Interviewer: The target is a DUF2007 domain-containing protein from Alphaproteobacteria: MIEVHRTNDPVEMSFVQAVLKEAGIKTFVTDDQTSSLYGGSLKQLRPRLMVADDDAEEAKRLLKEAFAEIAKSEGA

The starting antibody Fv, numbered sequentially along each chain, is: VH: QVQLQQWGAGLLKPSETLSLTCAVYGGSDGIYDYSWIRQPPGKGLEWIGEISESGSATYNPSLKSRVTMSVDTSKNQFSLKVSSVTAADTAVYFCARAEEGDYNLTVWGKGTTVTVSS VL: QSVLTQPPSASGTPGQRVSISCSGSSSSLRYYLVWWYQQLPGTAPKLLIFNQWNRPSGVPDRFSGSKSGTSASLAISGLRSEDEADYYCAALALLLYILVFGTGTKVTVL

The predicted pose of the binder on its target:
Amino acid sequence: MIEVHRTNDPVEMSFVQAVLKEAGIKTFVTDDQTSSLYGGSLKQLRPRLMVADDDAEEAKRLLKEAFAEIAKSEGA
Amino acid sequence: QVQLQQWGAGLLKPSETLSLTCAVYGGSDGIYDYSWIRQPPGKGLEWIGEISESGSATYNPSLKSRVTMSVDTSKNQFSLKVSSVTAADTAVYFCARAEEGDYNLTVWGKGTTVTVSS
Amino acid sequence: QSVLTQPPSASGTPGQRVSISCSGSSSSLRYYLVWWYQQLPGTAPKLLIFNQWNRPSGVPDRFSGSKSGTSASLAISGLRSEDEADYYCAALALLLYILVFGTGTKVTVL
């Protein structure tokens, strides 16, 4: 499993999952329980988007393209 | 169990300011964002904007120059103001709640009818 | 300019499948998150679908959402008389955080 994105923004996480799902790439979202100590700050915990090793290169490319396209269409 | 109750002036003259309040009742253990949505008679829904519990607001660009939202956390109340109203602002106004940042509007008020006379 | 177009009406008989489309007028929905809402006569809207495909707890599995590159769709299988309502899609532009509702579809059960 390879991390391809990390965010604490729920709509951003939903977006990146949707991009990869539409490309036929299976995704898994994990919280970082090993870095989350008792009493740790929630703003330092960022859910991770994970894919199979064989999908990681394509997933990273697709996410980069998607963010570039929404930046163009929304006038970033 | 959680409910949003709404109130405010229902009849306005042109150029007046619309002012509505939404209050949360019944268990709210979390961080939420509140939206206002309106529906003119016989027409569809229009999102007006949202406000976080910290007071950060985002408005529909078509209304942004006339809209202000505010929060009173001590009362769990969220308010909408729309200035310089016209007949086009006649609608049922809803408040709705989502968990912080997810835009899933799962809890809605029953709506407040606002009529702007012509 | 951010207009989400739906057919003004759709109809079916009990037990049939009805599908409602949602499409953007000037941009593809490919990079947008999509919601679906049901509004029974005289009531506030109710969330049926979030993130294109997901049902909140309590929403029957006969309601399903889908999205293909240029449009989104809500399907109602096993149509029932209580499904007679108005249905709205909504979409969020990710970077602007602006929510837009569709034009609405009146579903009639014949």

Designer: All structures and binding outcomes here are computed predictions, and none has been measured.

Interviewer: What does the first step, VL Y31D, do?

Designer: It is predicted to bind far worse than the start. In CDR-L1, the tyrosine lies against target F15, A66, E69 and I70, whereas the variant has no reliable pose. Aspartate probably covers this largely nonpolar patch poorly, and E69 may repel it.

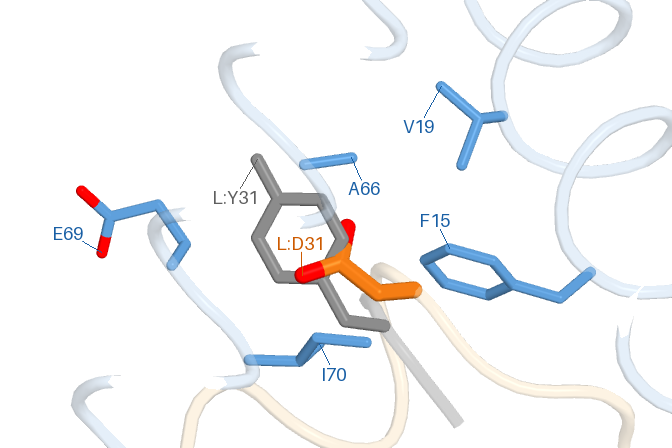
VL Y31D laid onto the earlier pose, with the old side chain gray, the new one orange, and target F15, V19, A66, E69 and I70 blue. The close-ups each come from a single predicted structure, whose polar contacts are dashed; some don't hold up in repeat predictions, and the text doesn't count them.

Interviewer: And the opposite charge, VL Y31R?

Designer: That is expected to reduce affinity, so the start remains the running best. Again the model cannot place the binder with confidence. Arginine could in principle pair with target E69, but that apparently cannot replace an aromatic ring beside F15.

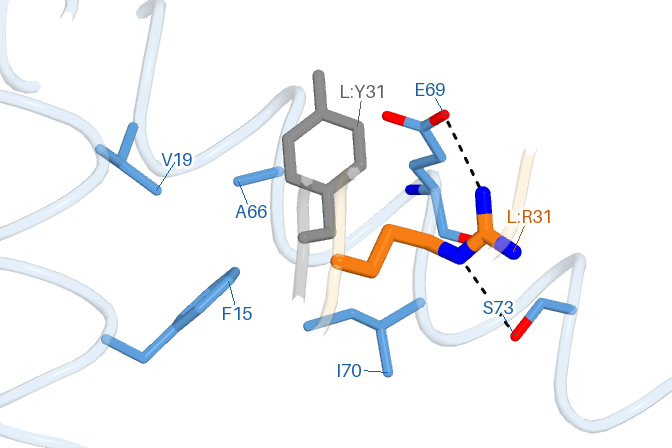
VL Y31R with target F15, V19, A66, E69, I70 and S73.

Interviewer: What about VL Y97K?

Designer: It is predicted to bind far better and becomes the running best. The CDR-L3 tyrosine hydrogen-bonds to target D9 and touches V11; lysine exchanges those contacts for a salt bridge with D9. VL N51 also gains a hydrogen bond to target S14. Pairing a positive charge with the acidic loop residue is the likely benefit.

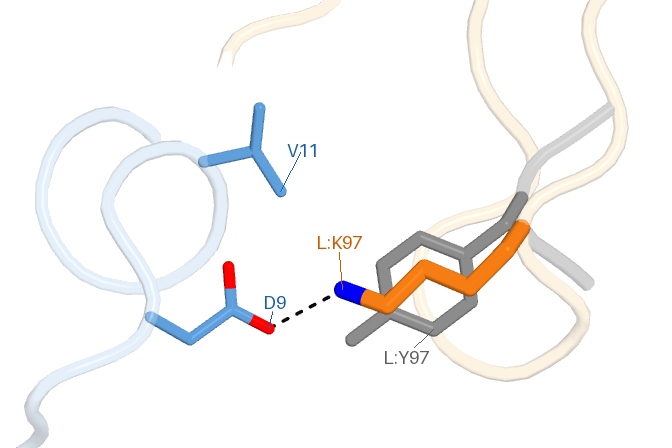
VL Y97K with target D9 and V11.

Interviewer: With that lysine in place, how does VL L33F fare?

Designer: By the model, it is far less likely to bind, so leucine stays. This CDR-L1 leucine rests against target V11, S14 and F15, while phenylalanine trades V11 for A18. VL N51 loses its bond to target S14, and VL W53 leaves target K21. Although VL Y32 and L95 gain contacts, the bulkier ring seems to shift the fit unfavorably.

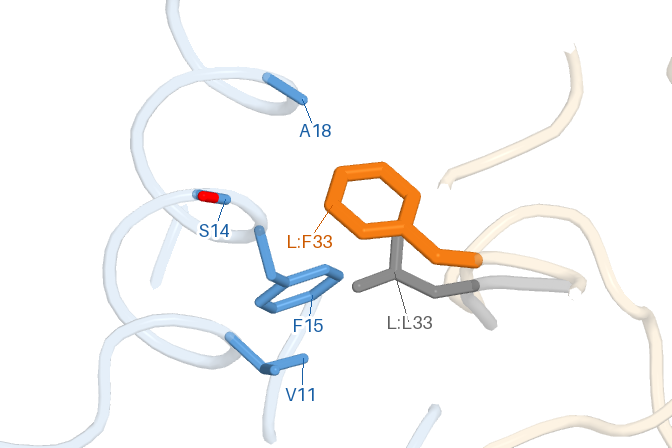
VL L33F with target V11, S14, F15 and A18, the old binder laid onto the new pose.

Interviewer: What happens with VH T106D?

Designer: This substitution is expected to enhance affinity and is carried forward. Neither residue at this CDR-H3 position makes lasting contact with the target. The framework residue VL K67 regains a salt bridge to target E22 seen in the start, so the effect may be indirect, but the contacts don't show how.

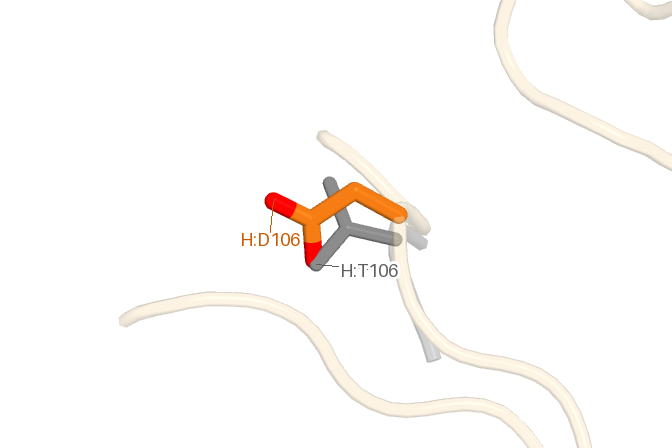
VH T106D, with no target residue close enough to draw.

Interviewer: And VL L94F?

Designer: Predicted binding is worse, and the substitution is dropped. In CDR-L3, leucine nestles among target V11, F15 and I70, its backbone hydrogen-bonded to E74. Phenylalanine keeps all that and also reaches target E12 and F67. Touching more need not mean fitting better: the rigid ring may crowd the site.

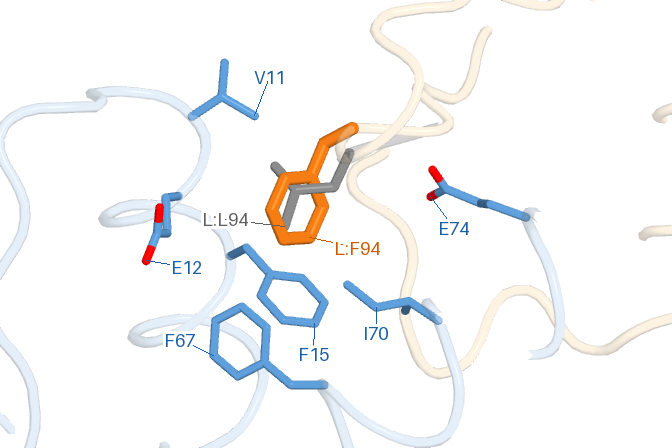
VL L94F with target V11, E12, F15, F67, I70 and E74.

Interviewer: What does VH Y103M do?

Designer: It is expected to reduce affinity sharply, so tyrosine stays. The CDR-H3 ring sits against target V11, and with methionine no dependable pose emerges. A flexible chain may be a poor replacement for that broad, flat surface, despite being hydrophobic.

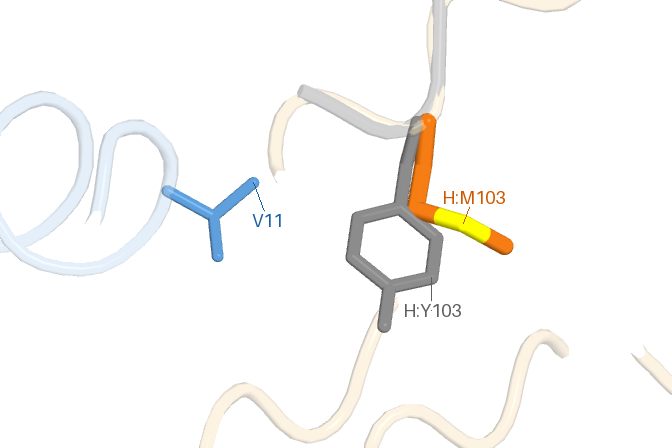
VH Y103M laid onto the earlier pose, with target V11.

Interviewer: How about VL Q52N?

Designer: This variant is more likely to bind, by the model, and becomes the running best. The CDR-L2 glutamine hydrogen-bonds to target E22, while the shorter asparagine only grazes A18 and E22. Meanwhile, VL W35 takes over from VL L33 in contacting target V11. Perhaps the shorter amide lets the loops settle better, outweighing the lost bond.

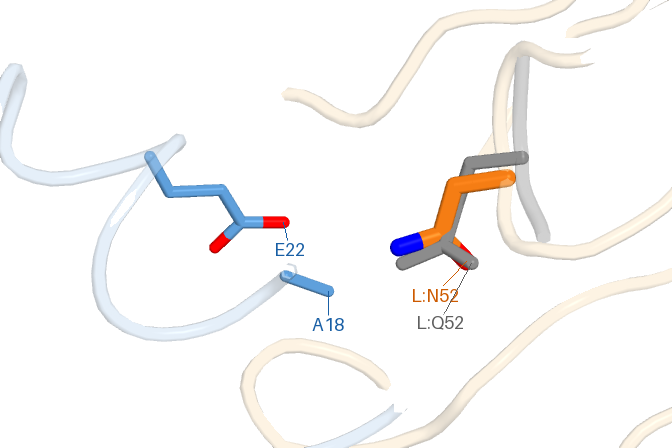
VL Q52N with target A18 and E22.

Interviewer: What comes of VL Y31F?

Designer: Predicted binding is about the same, so tyrosine is retained. Both rings meet target F15, V19, A66 and E69. Phenylalanine adds target E65, which also forms a salt bridge with VL R30. Taken with the aspartate and arginine results, this suggests that the ring matters and its hydroxyl is dispensable.

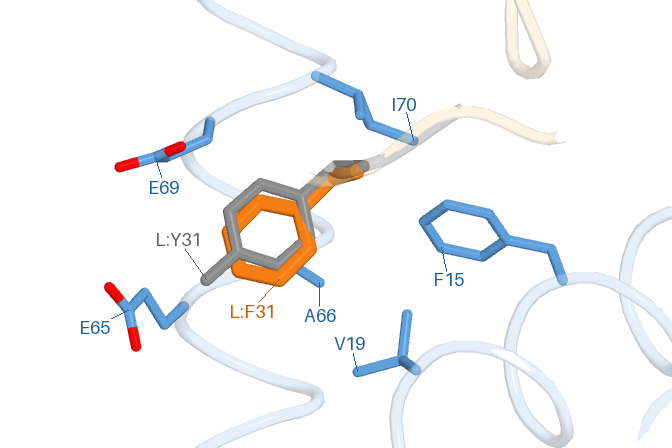
VL Y31F with target F15, V19, E65, A66, E69 and I70.

Interviewer: And VL S27G?

Designer: Expected affinity hardly moves, and the running best stands. Neither serine nor glycine at this CDR-L1 position consistently touches the target, so removing the side chain probably costs little.

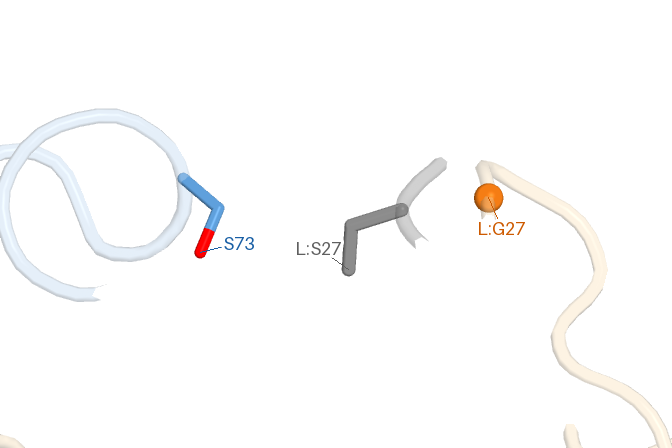
VL S27G with target S73.

Interviewer: Where does VH G101M lead?

Designer: It is predicted to bind worse and is set aside. The CDR-H3 glycine makes a backbone-to-backbone hydrogen bond with target V11. Methionine loses it and leans on target D9 and P10 instead. VL W35 also leaves target V11, though VL Y32 picks up target I70 and E74. Having no side chain plausibly lets glycine bring the backbones close.

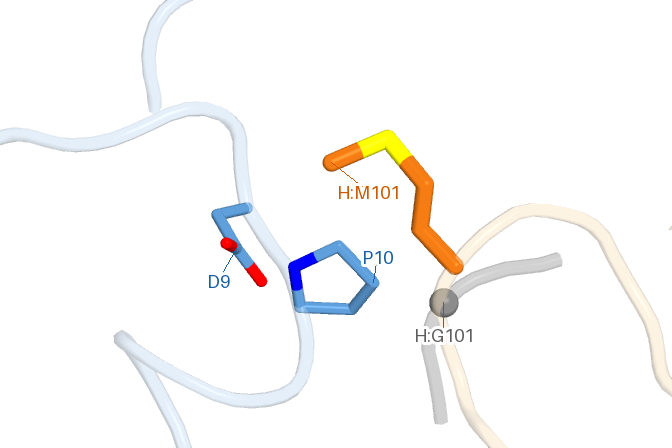
VH G101M with target D9 and P10.

Interviewer: What about its neighbor, with VH D102E?

Designer: The model finds it about as likely to bind, so aspartate stays. Both acids only brush target P10 and V11, which may be why length matters little. VL W35 loses contact with target V11 here too, without an evident penalty.

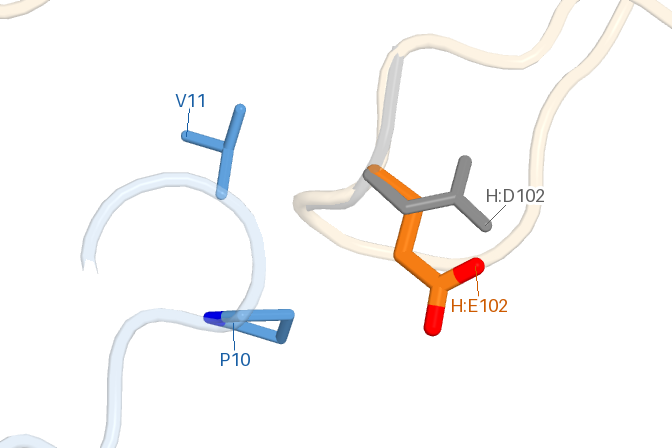
VH D102E with target P10 and V11.

Interviewer: How does VL S27R compare?

Designer: It is predicted to bind about as well as the running best and is not kept. Despite its reach, arginine finds no stable partner on the target, just as serine finds none.

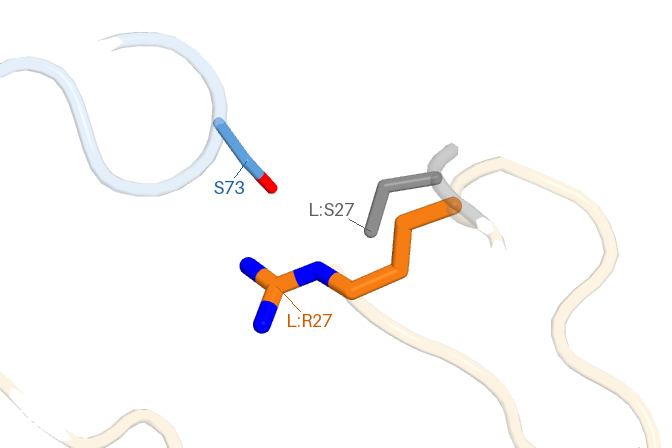
VL S27R with target S73.

Interviewer: What does VL L96H change?

Designer: Expected affinity is essentially unchanged, so leucine remains. Both CDR-L3 residues lie against target E74 and hydrogen-bond to it through the backbone. Histidine adds a side-chain bond to E74, and VL K97 now touches target V11. The new bond may only repay the cost of taking polar groups out of water.

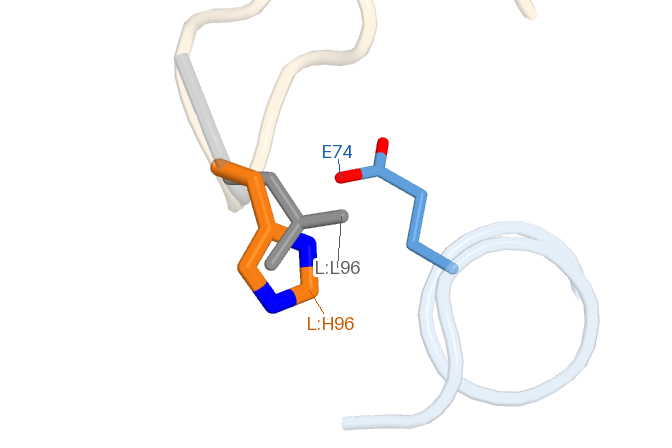
VL L96H with target E74.

Interviewer: And VL S27I?

Designer: Predicted binding stays level, and serine is retained. Isoleucine just skims target S73, where serine has no lasting contact. With glycine and arginine also neutral, this position appears peripheral.

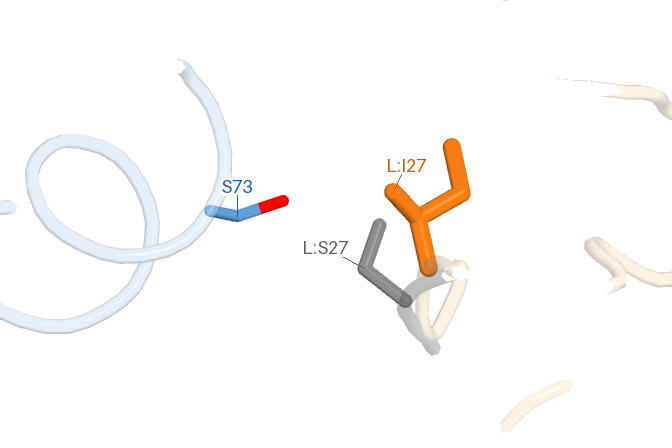
VL S27I with target S73.

Interviewer: What happens with VL A93S?

Designer: This step leaves modelled affinity much the same and is not carried forward. Either small CDR-L3 residue sits against target E74, and the hydroxyl adds no hydrogen bond to the target. VL L95 loses contact with target A71, apparently at little cost.

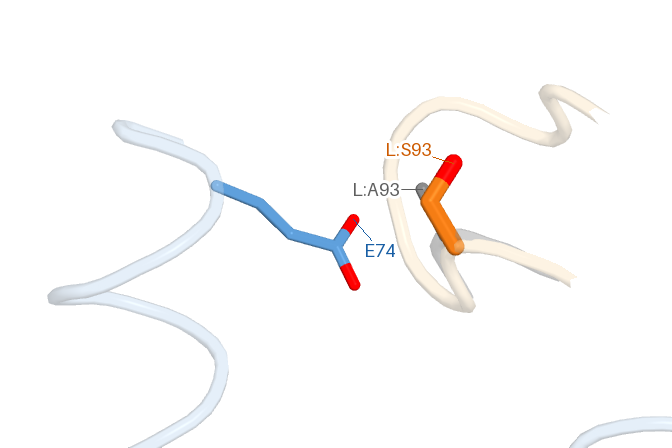
VL A93S with target E74.

Interviewer: Which design is best overall?

Designer: The one combining VL Y97K, VH T106D and VL Q52N. It is predicted to bind far better than the start, with a confidently modelled interface: VH: QVQLQQWGAGLLKPSETLSLTCAVYGGSDGIYDYSWIRQPPGKGLEWIGEISESGSATYNPSLKSRVTMSVDTSKNQFSLKVSSVTAADTAVYFCARAEEGDYNLDVWGKGTTVTVSS VL: QSVLTQPPSASGTPGQRVSISCSGSSSSLRYYLVWWYQQLPGTAPKLLIFNNWNRPSGVPDRFSGSKSGTSASLAISGLRSEDEADYYCAALALLLKILVFGTGTKVTVL

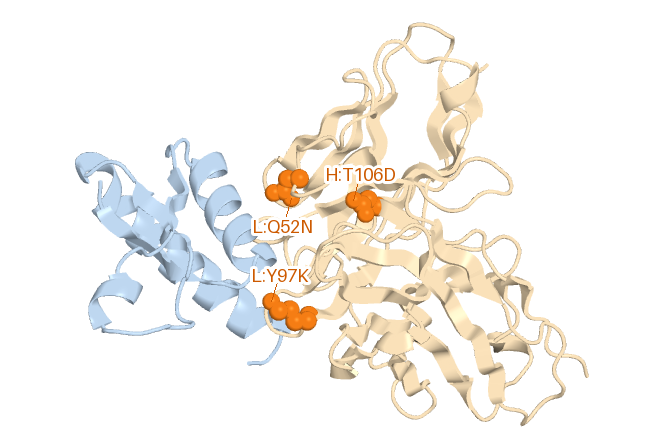
The final complex, with the target pale blue, the binder pale orange, and side chains that differ from the start as orange spheres.

Interviewer: What does this target want from a binder?

Designer: The predictions favor closely fitted nonpolar contacts with its helices: an aromatic ring at VL 31 beside target F15, tyrosine at VH 103 against target V11, and leucines at VL 33 and 94. Around these, they favor lysine at VL 97 for target D9 and glycine at VH 101 for the backbone bond to target V11. The backbone of VL 94 to 96 holds target E74, and VL K67 pairs with target E22. Asparagine at VL 52 and aspartate at VH 106 are also preferred, for less certain reasons.

They disfavor aspartate or arginine at VL 31, phenylalanine at VL 33 or 94, and methionine at VH 101 or 103. VL 27, 93 and 96 and VH 102 tolerate the substitutions tried, with no predicted gain.